Redesigning a minibinder against nucleoside diphosphate kinase

The target was nucleoside diphosphate kinase: MDRTFVMIKPDGVQRGQVGGIVSRFEAKGLKLVAARFEVLPESRVIEQYQEHLSKPFFPSLKSYIRGGPCFLMVWEGRNVVAIVRKMIGATNPQEAAPGTIRGDFGIDIGRNVIHASDSPESAAREIGIHFKPAELFAYTRVDESVVYEY

The binder began as this 92-residue design: QKRRKFSNLQINILVRIMEEVAKKLGYSDEFAPFFIDYLLKHGPEEAYKQYKKYYSEKEKKVIIEVIEKKMNNPEFLAKMEAAEEERKRRRQ

Co-folded model of the target and the binder:
């Protein structure tokens, strides 16, 4: 079983999409193993976007991500990094297919609702930035035998 | 804030370009929307000025290479134009 980092951005929170998005991941059969609702501390925004600190867009990015609370999550499942990326849809919401989170809830590329790690390596890094090991819970859902073929 | 300097087709071509750039540089694909949002907000002259000032030579080289690759590919351009016509049809 793999884990991925997911963050509902301030626009997704302001638009009241948290419950609907969480419900989609649970309905898929993914297991929630951590969650936090917060305005991101500046230090974690810096860590998350460390490769872009010198870029001219970084002040706007920081202002956007810190402009209100985000809903941070870690989801667990077989191939979950790829599954979640498929569920959120294309980067530009106007190109995202209907049925995807961005396709259903987003309009503008600069307000695209949600972030998810784009690789297993990025997932491990991003989980480590936002969650201590003690904040990630190991447990078994009662329905795992009907979600997965063993 | 003047977003009308770029057509929907141009924005979507830029998305494909910047997603490939991000992949080649080992960046998260969030680089693409951040780059493009800056361009849309500030316009091409200001974006180019900041590009020259704040991007590394490696980043500049990769961006130029991907632009040249995609803009000189008639099959890519035809596919992007077809997708834009489909979007217009659904919008009408």
């Amino acid at each position: 079983m793999d884990r991925t980092f997911v963050m509902i951005k301030p626009d997704g929170v302001q638009r009241g999409q948290v419950g609907g998005i969480v419900s989609r991941f649970e309905a898929k059969g993914l297991k929630l193993v951590a969650a936090r609702f917060e305005v991101l501390p500046e230090s974690r925004v810096i860590e998350q976007y460390q490769e872009h600190l010198s870029k001219p867009f970084f002040p706007s990015l920081k202002s956007y991500i810190r402009g209100g609370p985000c809903f941070l999550m870690v989801w667990e499942g077989r191939n979950v990094v790829a599954i979640v990326r498929k569920m959120i849809g294309a980067t530009n919401p106007q190109e995202a297919a209907p049925g995807t989170i961005r396709g259903d809830f987003g309009i503008d590329i600069g307000r695209n609702v949600i972030h998810a790690s784009d690789s297993p390596e990025s997932a491990a890094r991003e989980i480590g930035i936002h969650f201590k090991p003690a904040e990630l819970f190991a447990y078994t859902r009662v329905d795992e035998s009907v979600v997965y073929e063993y | 804030q003047k977003r009308r300097k770029f057509s929907n087709l141009q924005i979507n071509i830029l998305v494909r370009i910047m997603e490939e750039v991000a992949k080649k540089l080992g960046y998260s694909d969030e680089f693409a929307p951040f780059f493009i949002d800056y361009l849309l907000k500030h316009g091409p002259e200001e974006a180019y000025k900041q590009y020259k000032k704040y991007y590394s030579e490696k980043e500049k080289k990769v961006i130029i290479e991907v632009i040249e690759k995609k803009m000189n590919n008639p099959e890519f351009l035809a596919k992007m134009e077809a997708a834009e016509e489909e979007r217009k049809r659904r919008r009408q």

All structures and changes in binding described here were predicted by computer, and none were measured in an experiment.

Round 1 made F34V+L40A+E59L in the starting design, the first reference, and predicted binding was far weaker. On the binder's second helix, F34 had rested against the target's Y49, F57 and L61, while L40 only grazed the target. E59, on the fourth helix, had formed a salt bridge with target K55. The variant could not be placed reliably, but shrinking an aromatic side chain and removing a charge pair were both plausible costs.

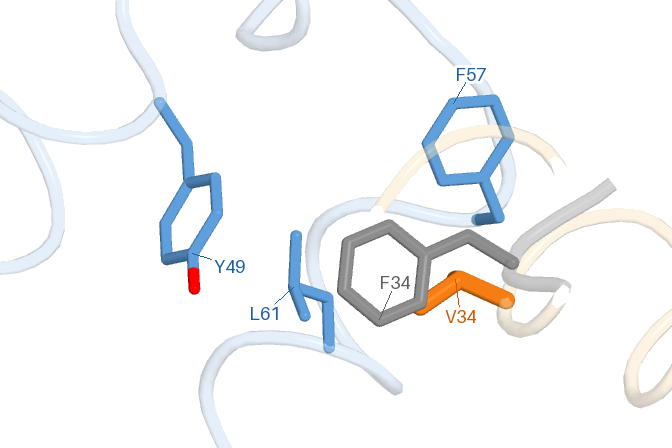
F34V beside target Y49, F57 and L61, with the old side chain in gray, the new one in orange and target residues in blue. Only one of the repeated predictions is pictured each time, with dashes for its possible hydrogen bonds; the text counts only contacts that most of the models share.

In round 2, Y27F+S28L made the modelled interface deteriorate sharply. Both positions lay in the loop before the binder's second helix, where Y27 had leaned on target E51 and H52 and S28 had made only glancing contact. No dependable pose emerged. Losing both hydroxyls may have left the loop too greasy for its polar surroundings.

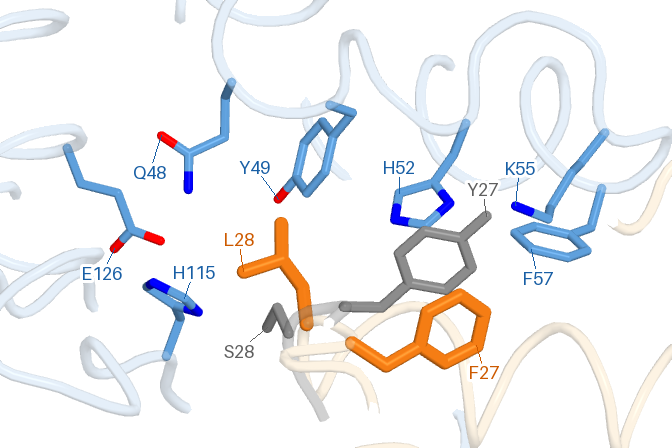
Y27F and S28L near target Q48, Y49, H52 and H115.

Round 3 tried Y38M+Y55W, and predicted binding was weaker. On the second helix, methionine kept Y38's contact with target F57 but lost the one with P56. In the loop after the third helix, Y55 had lain against target K55 and P56, whereas tryptophan merely brushed K55. Aromatic rings often sit well on proline, so uncovering P56 was a likely cost.

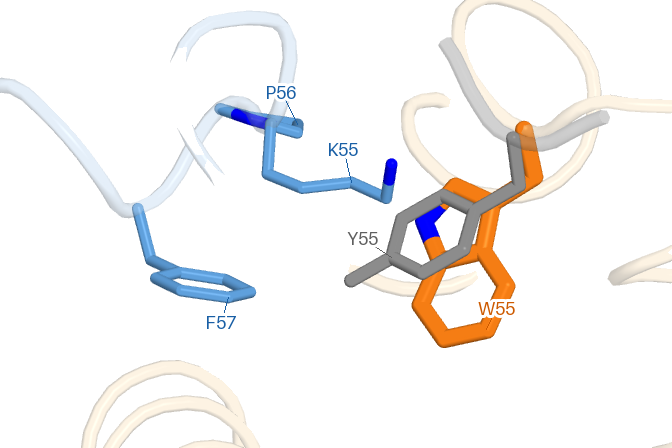
Y55W with target K55, P56 and F57.

The modelled interface deteriorated with P33R+Y55A+R87L in round 4. The binder's P33, on the second helix, had nestled against target T91 and I109, while R87, on the fifth, had hardly reached the target. The new pose was uncertain, though a long, charged arginine may have fitted poorly in proline's place, and alanine offered little to replace Y55's ring.

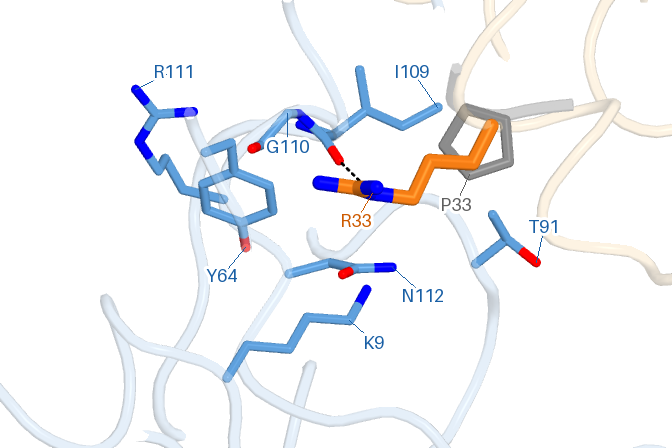
P33R among target T91, I109, G110 and N112.

Round 5 brought D29A+F31L, both early in the second helix, and weaker predicted binding. Alanine kept the backbone hydrogen bond to target D118 but gave up the salt bridge to R85. Leucine still touched target H52 while trading F57 for Y49. Between them, binder E30 lost its hydrogen bonds to target Y49 and H115 and gained salt bridges to R85 and R102, so the damage may have been partly indirect.

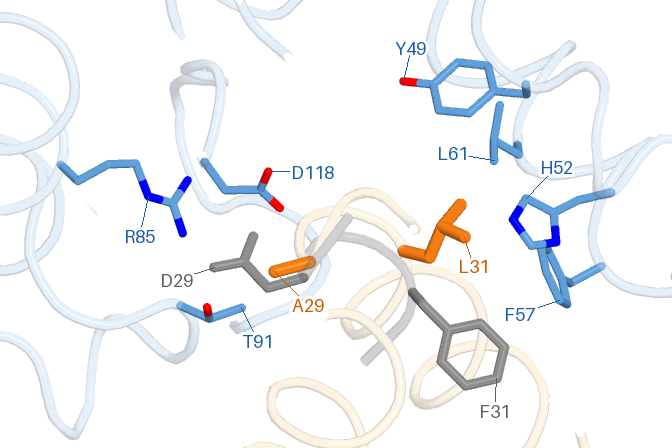
D29A and F31L with target Y49, H52, F57, R85 and D118.

With Y27H+R87K in round 6, the modelled interface deteriorated. Histidine stayed against target E51 but no longer reached H52, and binder Y55 slipped off target P56. The new lysine formed a salt bridge with target E95, and binder F35 met target F57, but these gains apparently did not cover the losses.

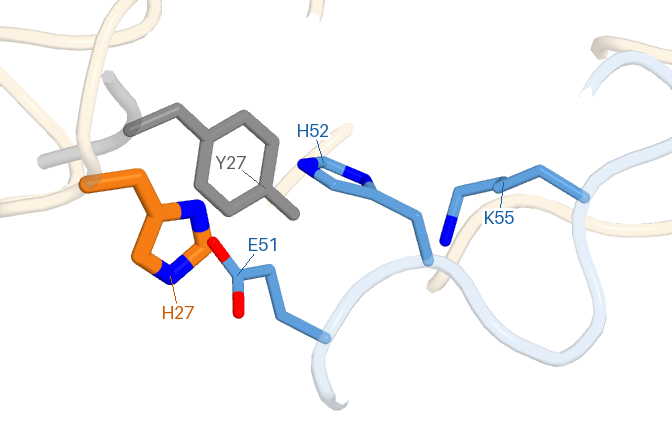
Y27H beside target E51, H52 and K55.

Round 7 introduced F34Y+D37S, and predicted binding was stronger, making this variant the reference. The tyrosine ring lay against target F57, L61 and Y64, giving up Y49, and the residue gained a hydrogen bond to target K9. A hydrophobic site with a lysine at its edge seemed well suited to a ring with a polar tip. One helical turn along, serine loosened the contact with target G110. Tyrosine was the likelier source of the gain, though neither mutation was tested alone.

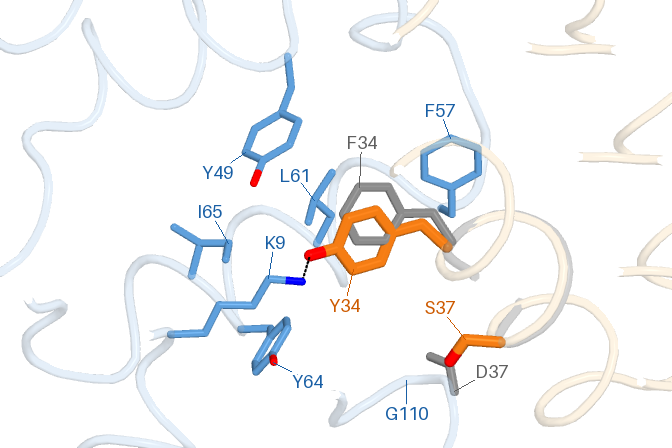
F34Y and D37S with target K9, F57, L61, Y64 and G110.

S28N+Y34V followed in round 8 and weakened predicted binding. Valine still touched target F57 and L61 but lost Y64 and the hydrogen bond to K9, suggesting that a small hydrophobic group could not span this site. Asparagine only skimmed the target, and binder Y55 again lost hold of target P56.

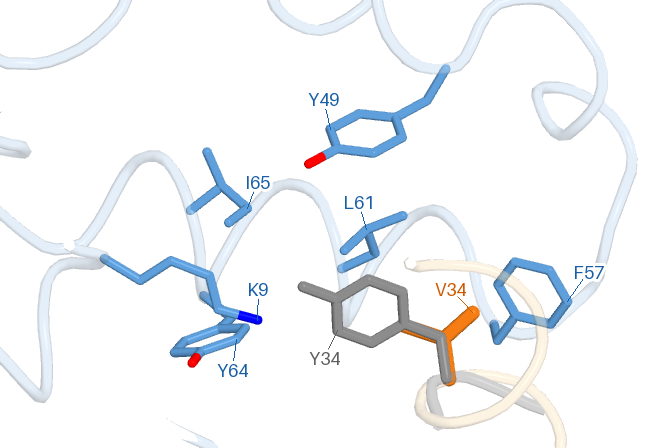
Y34V with target K9, F57, L61 and Y64.

In round 9, I11L+D29N caused the modelled interface to deteriorate. Position 11, on the binder's first helix, scarcely met target N92 with either side chain. Asparagine at 29 removed a negative charge from beside target D118 and hydrogen-bonded to the backbone of A116, but it forfeited the R85 salt bridge. These mixed changes did not clearly explain the result.

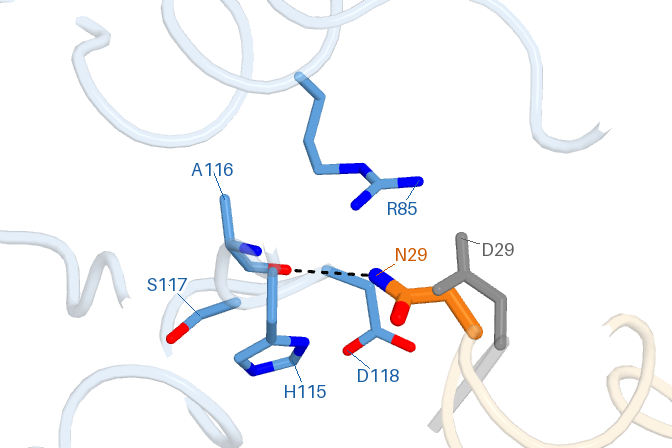
D29N near target R85, A116 and D118.

Round 10 combined Y27L+I36A+E59R, and predicted binding was much weaker. No trustworthy pose was found, leaving only the old contacts as clues. The mutations removed the ring that had met target E51 and H52, shortened a second-helix side chain that had rested on target I109, and put a positive charge where glutamate had paired with target K55. Any of these could have hurt.

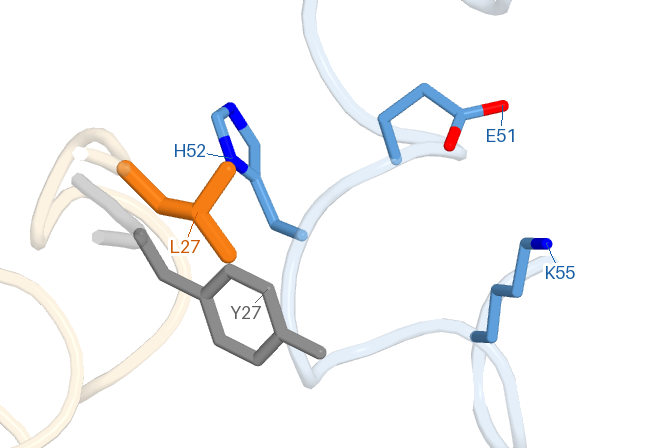
Y27L beside target E51, H52 and K55.

Predicted binding was weaker after D29E+Y55A in round 11. The longer glutamate looked well connected, keeping the salt bridge to target R85 while adding one to R102 and a hydrogen bond to H115. Alanine at 55, however, made no lasting contact with the target. Losing the tyrosine's grip on target K55 and P56 may have outweighed the new polar interactions.

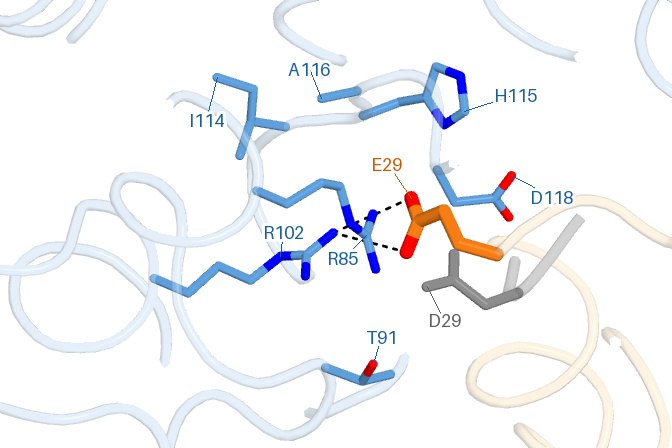
D29E with target R85, R102, H115 and D118.

Round 12 tested S28Y+F35W, and the modelled interface deteriorated. Both larger side chains found partners, Y28 against target R125 and W35, on the second helix, against target F57. Binder V15 also reached target T91. Meanwhile binder Y55 came away from target P56, a possible sign that the added bulk disturbed the existing fit.

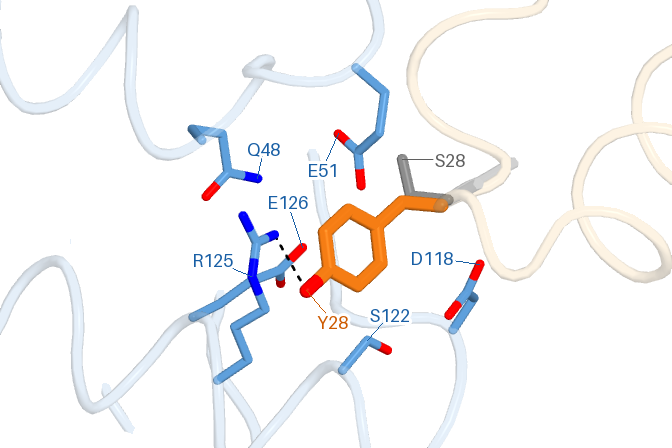
S28Y near target E51, D118 and R125.

E30H+Y55Q, in round 13, left predicted binding far weaker. Histidine remained against target Y49 and H115 and bonded to the backbone of Q48, but glutamate's salt bridge to K9 and hydrogen bonds to Y49 and H115 disappeared. That cluster of a positive charge and hydrogen-bond donors appeared to favor a carboxylate. Glutamine at 55 kept target K55 but lost P56, and may have shared the blame.

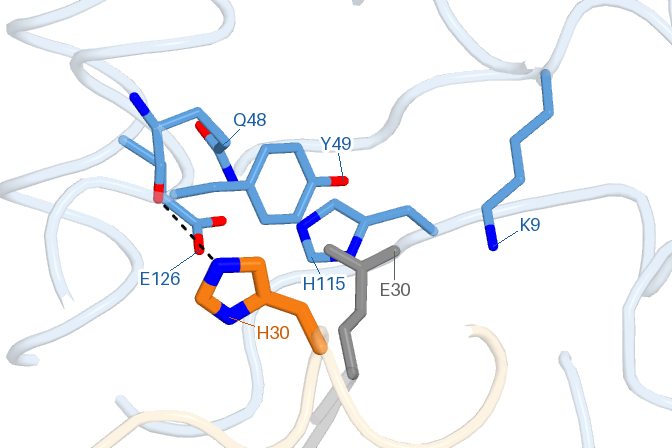
E30H with target K9, Q48, Y49 and H115.

Round 14 paired P33G+Y38R, and the modelled interface deteriorated severely. Glycine left only faint contact with target T91 and I109, and its flexibility may also have loosened the binder's second helix. Arginine retained contact with target P56 and F57 and added a hydrogen bond to the P56 backbone. The visible loss was therefore at position 33, although a cost from the new charge could not be excluded.

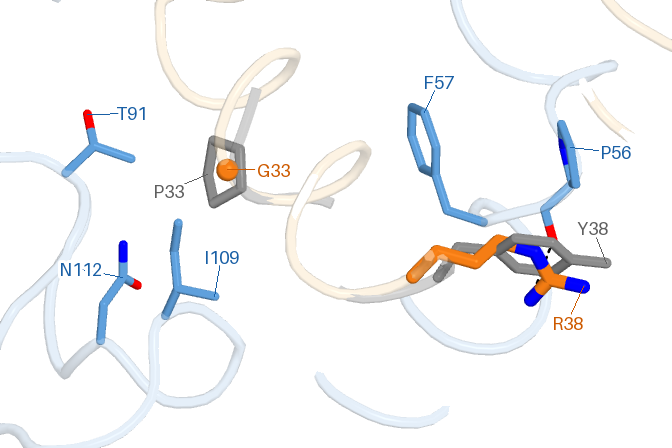
P33G and Y38R with target P56, F57, T91 and I109.

In round 15, I36L+Y55F gave much weaker predicted binding. Leucine sat against target I109 as isoleucine had. Phenylalanine held on to target K55 but not P56, while binder F35 gained contact with target F57. The loss at P56 echoed earlier rounds, but the contacts did not account for so large an effect from such conservative mutations.

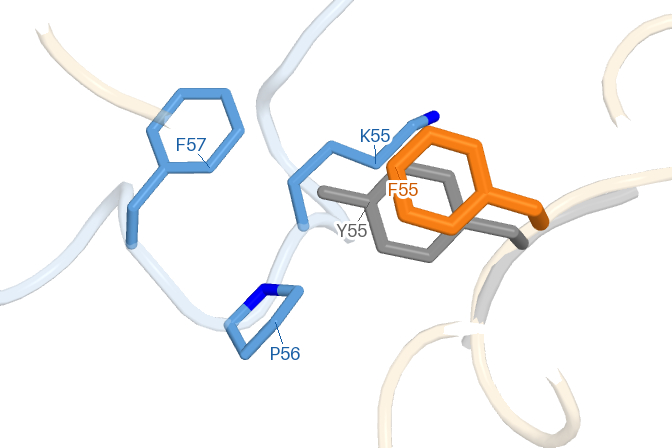
Y55F beside target K55, P56 and F57.

Round 16 made N12I+D29S+Y54S, and the modelled interface improved, so all three mutations entered the reference. Serine at 29 hydrogen-bonded to both target R85 and D118 and kept the backbone bond, plausibly relieving repulsion from D118 while still engaging R85. On the first helix, I12 lost a hydrogen bond to target N92 but stayed against E95, and on the third, S54 still touched target P56. The binder's fifth helix also gained contacts, R87 with target Q94 and R90 with target A97 and the E95 backbone. No single mutation could be given the credit.

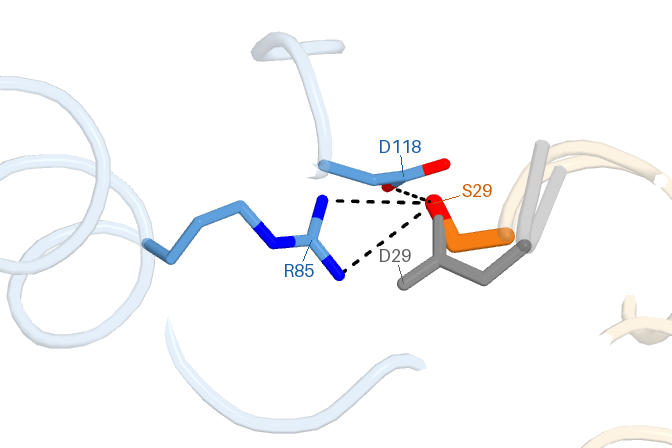
D29S with target R85 and D118.

With R16S+E19R+E30L in round 17, predicted binding became far weaker. On the binder's first helix, R16 had formed a salt bridge with target E95 and E19 a hydrogen bond with target T91. Leucine could not reproduce E30's polar bonds to target K9, Y49 and H115. The variant had no reliable placement, perhaps because so much polar pairing was disrupted at once.

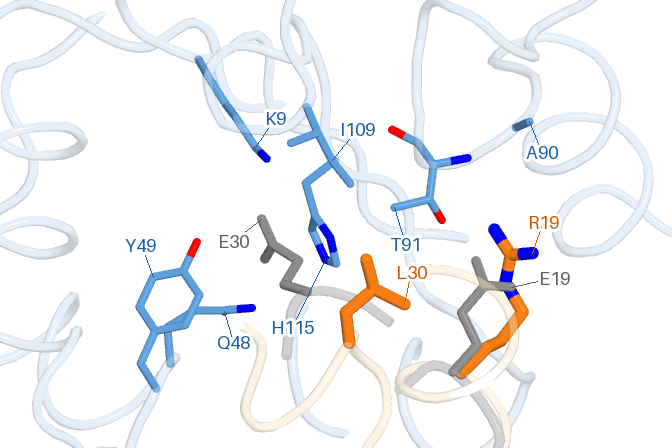
E30L and E19R, with the variant laid onto the earlier design's pose, near target K9, Y49, T91 and H115.

Round 18 applied P33T+S37D, and predicted binding was stronger, giving a new reference. Threonine kept the contact with target I109 but not T91, and the return to aspartate at 37 restored close contact with target G110. Binder S28 lost a backbone hydrogen bond to target E51. The regained contact may have helped, as might removing proline from a helix, but the contacts did not settle the cause.

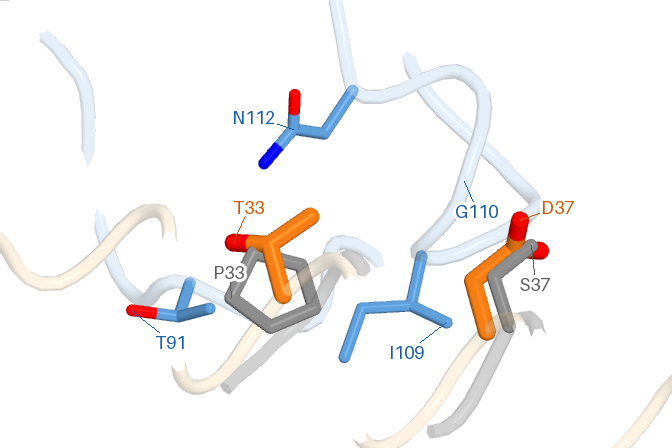
P33T and S37D with target T91, I109, G110 and N112.

The round 18 design was the best overall: QKRRKFSNLQIIILVRIMEEVAKKLGYSSEFATYFIDYLLKHGPEEAYKQYKKSYSEKEKKVIIEVIEKKMNNPEFLAKMEAAEEERKRRRQ

It carried N12I+D29S+P33T+F34Y+Y54S, with D37S having been reversed, and its predicted binding was far stronger than that of the starting design.

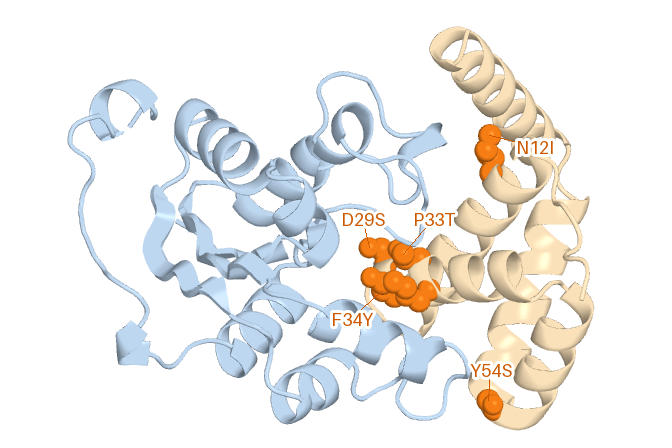
The whole final complex, with the target in pale blue, the binder in pale orange and side chains that differ from the start as orange spheres.

For this target, the predictions favored an interface built around the binder's second helix. That meant glutamate at 30 facing target K9, Y49 and H115, tyrosine at 34 spanning target F57, L61, Y64 and K9, and aromatic rings at 31 and 38 beside target F57. They also favored a small, neutral hydrogen-bonding residue at 29 between target R85 and D118, with threonine at 33, isoleucine at 36 and aspartate at 37 along target I109 and G110.

Around that core, the favored designs kept Y27 against target E51 and H52, Y55 against target K55 and P56, and the salt bridges from binder R16 and E59 to target E95 and K55, respectively. Because mutations always came in groups, these preferences remained inferences. The predictions argued against replacing either flanking tyrosine, even with another aromatic, as well as against removing the charge at 30, shrinking 34, enlarging 28, or putting glycine or arginine at 33.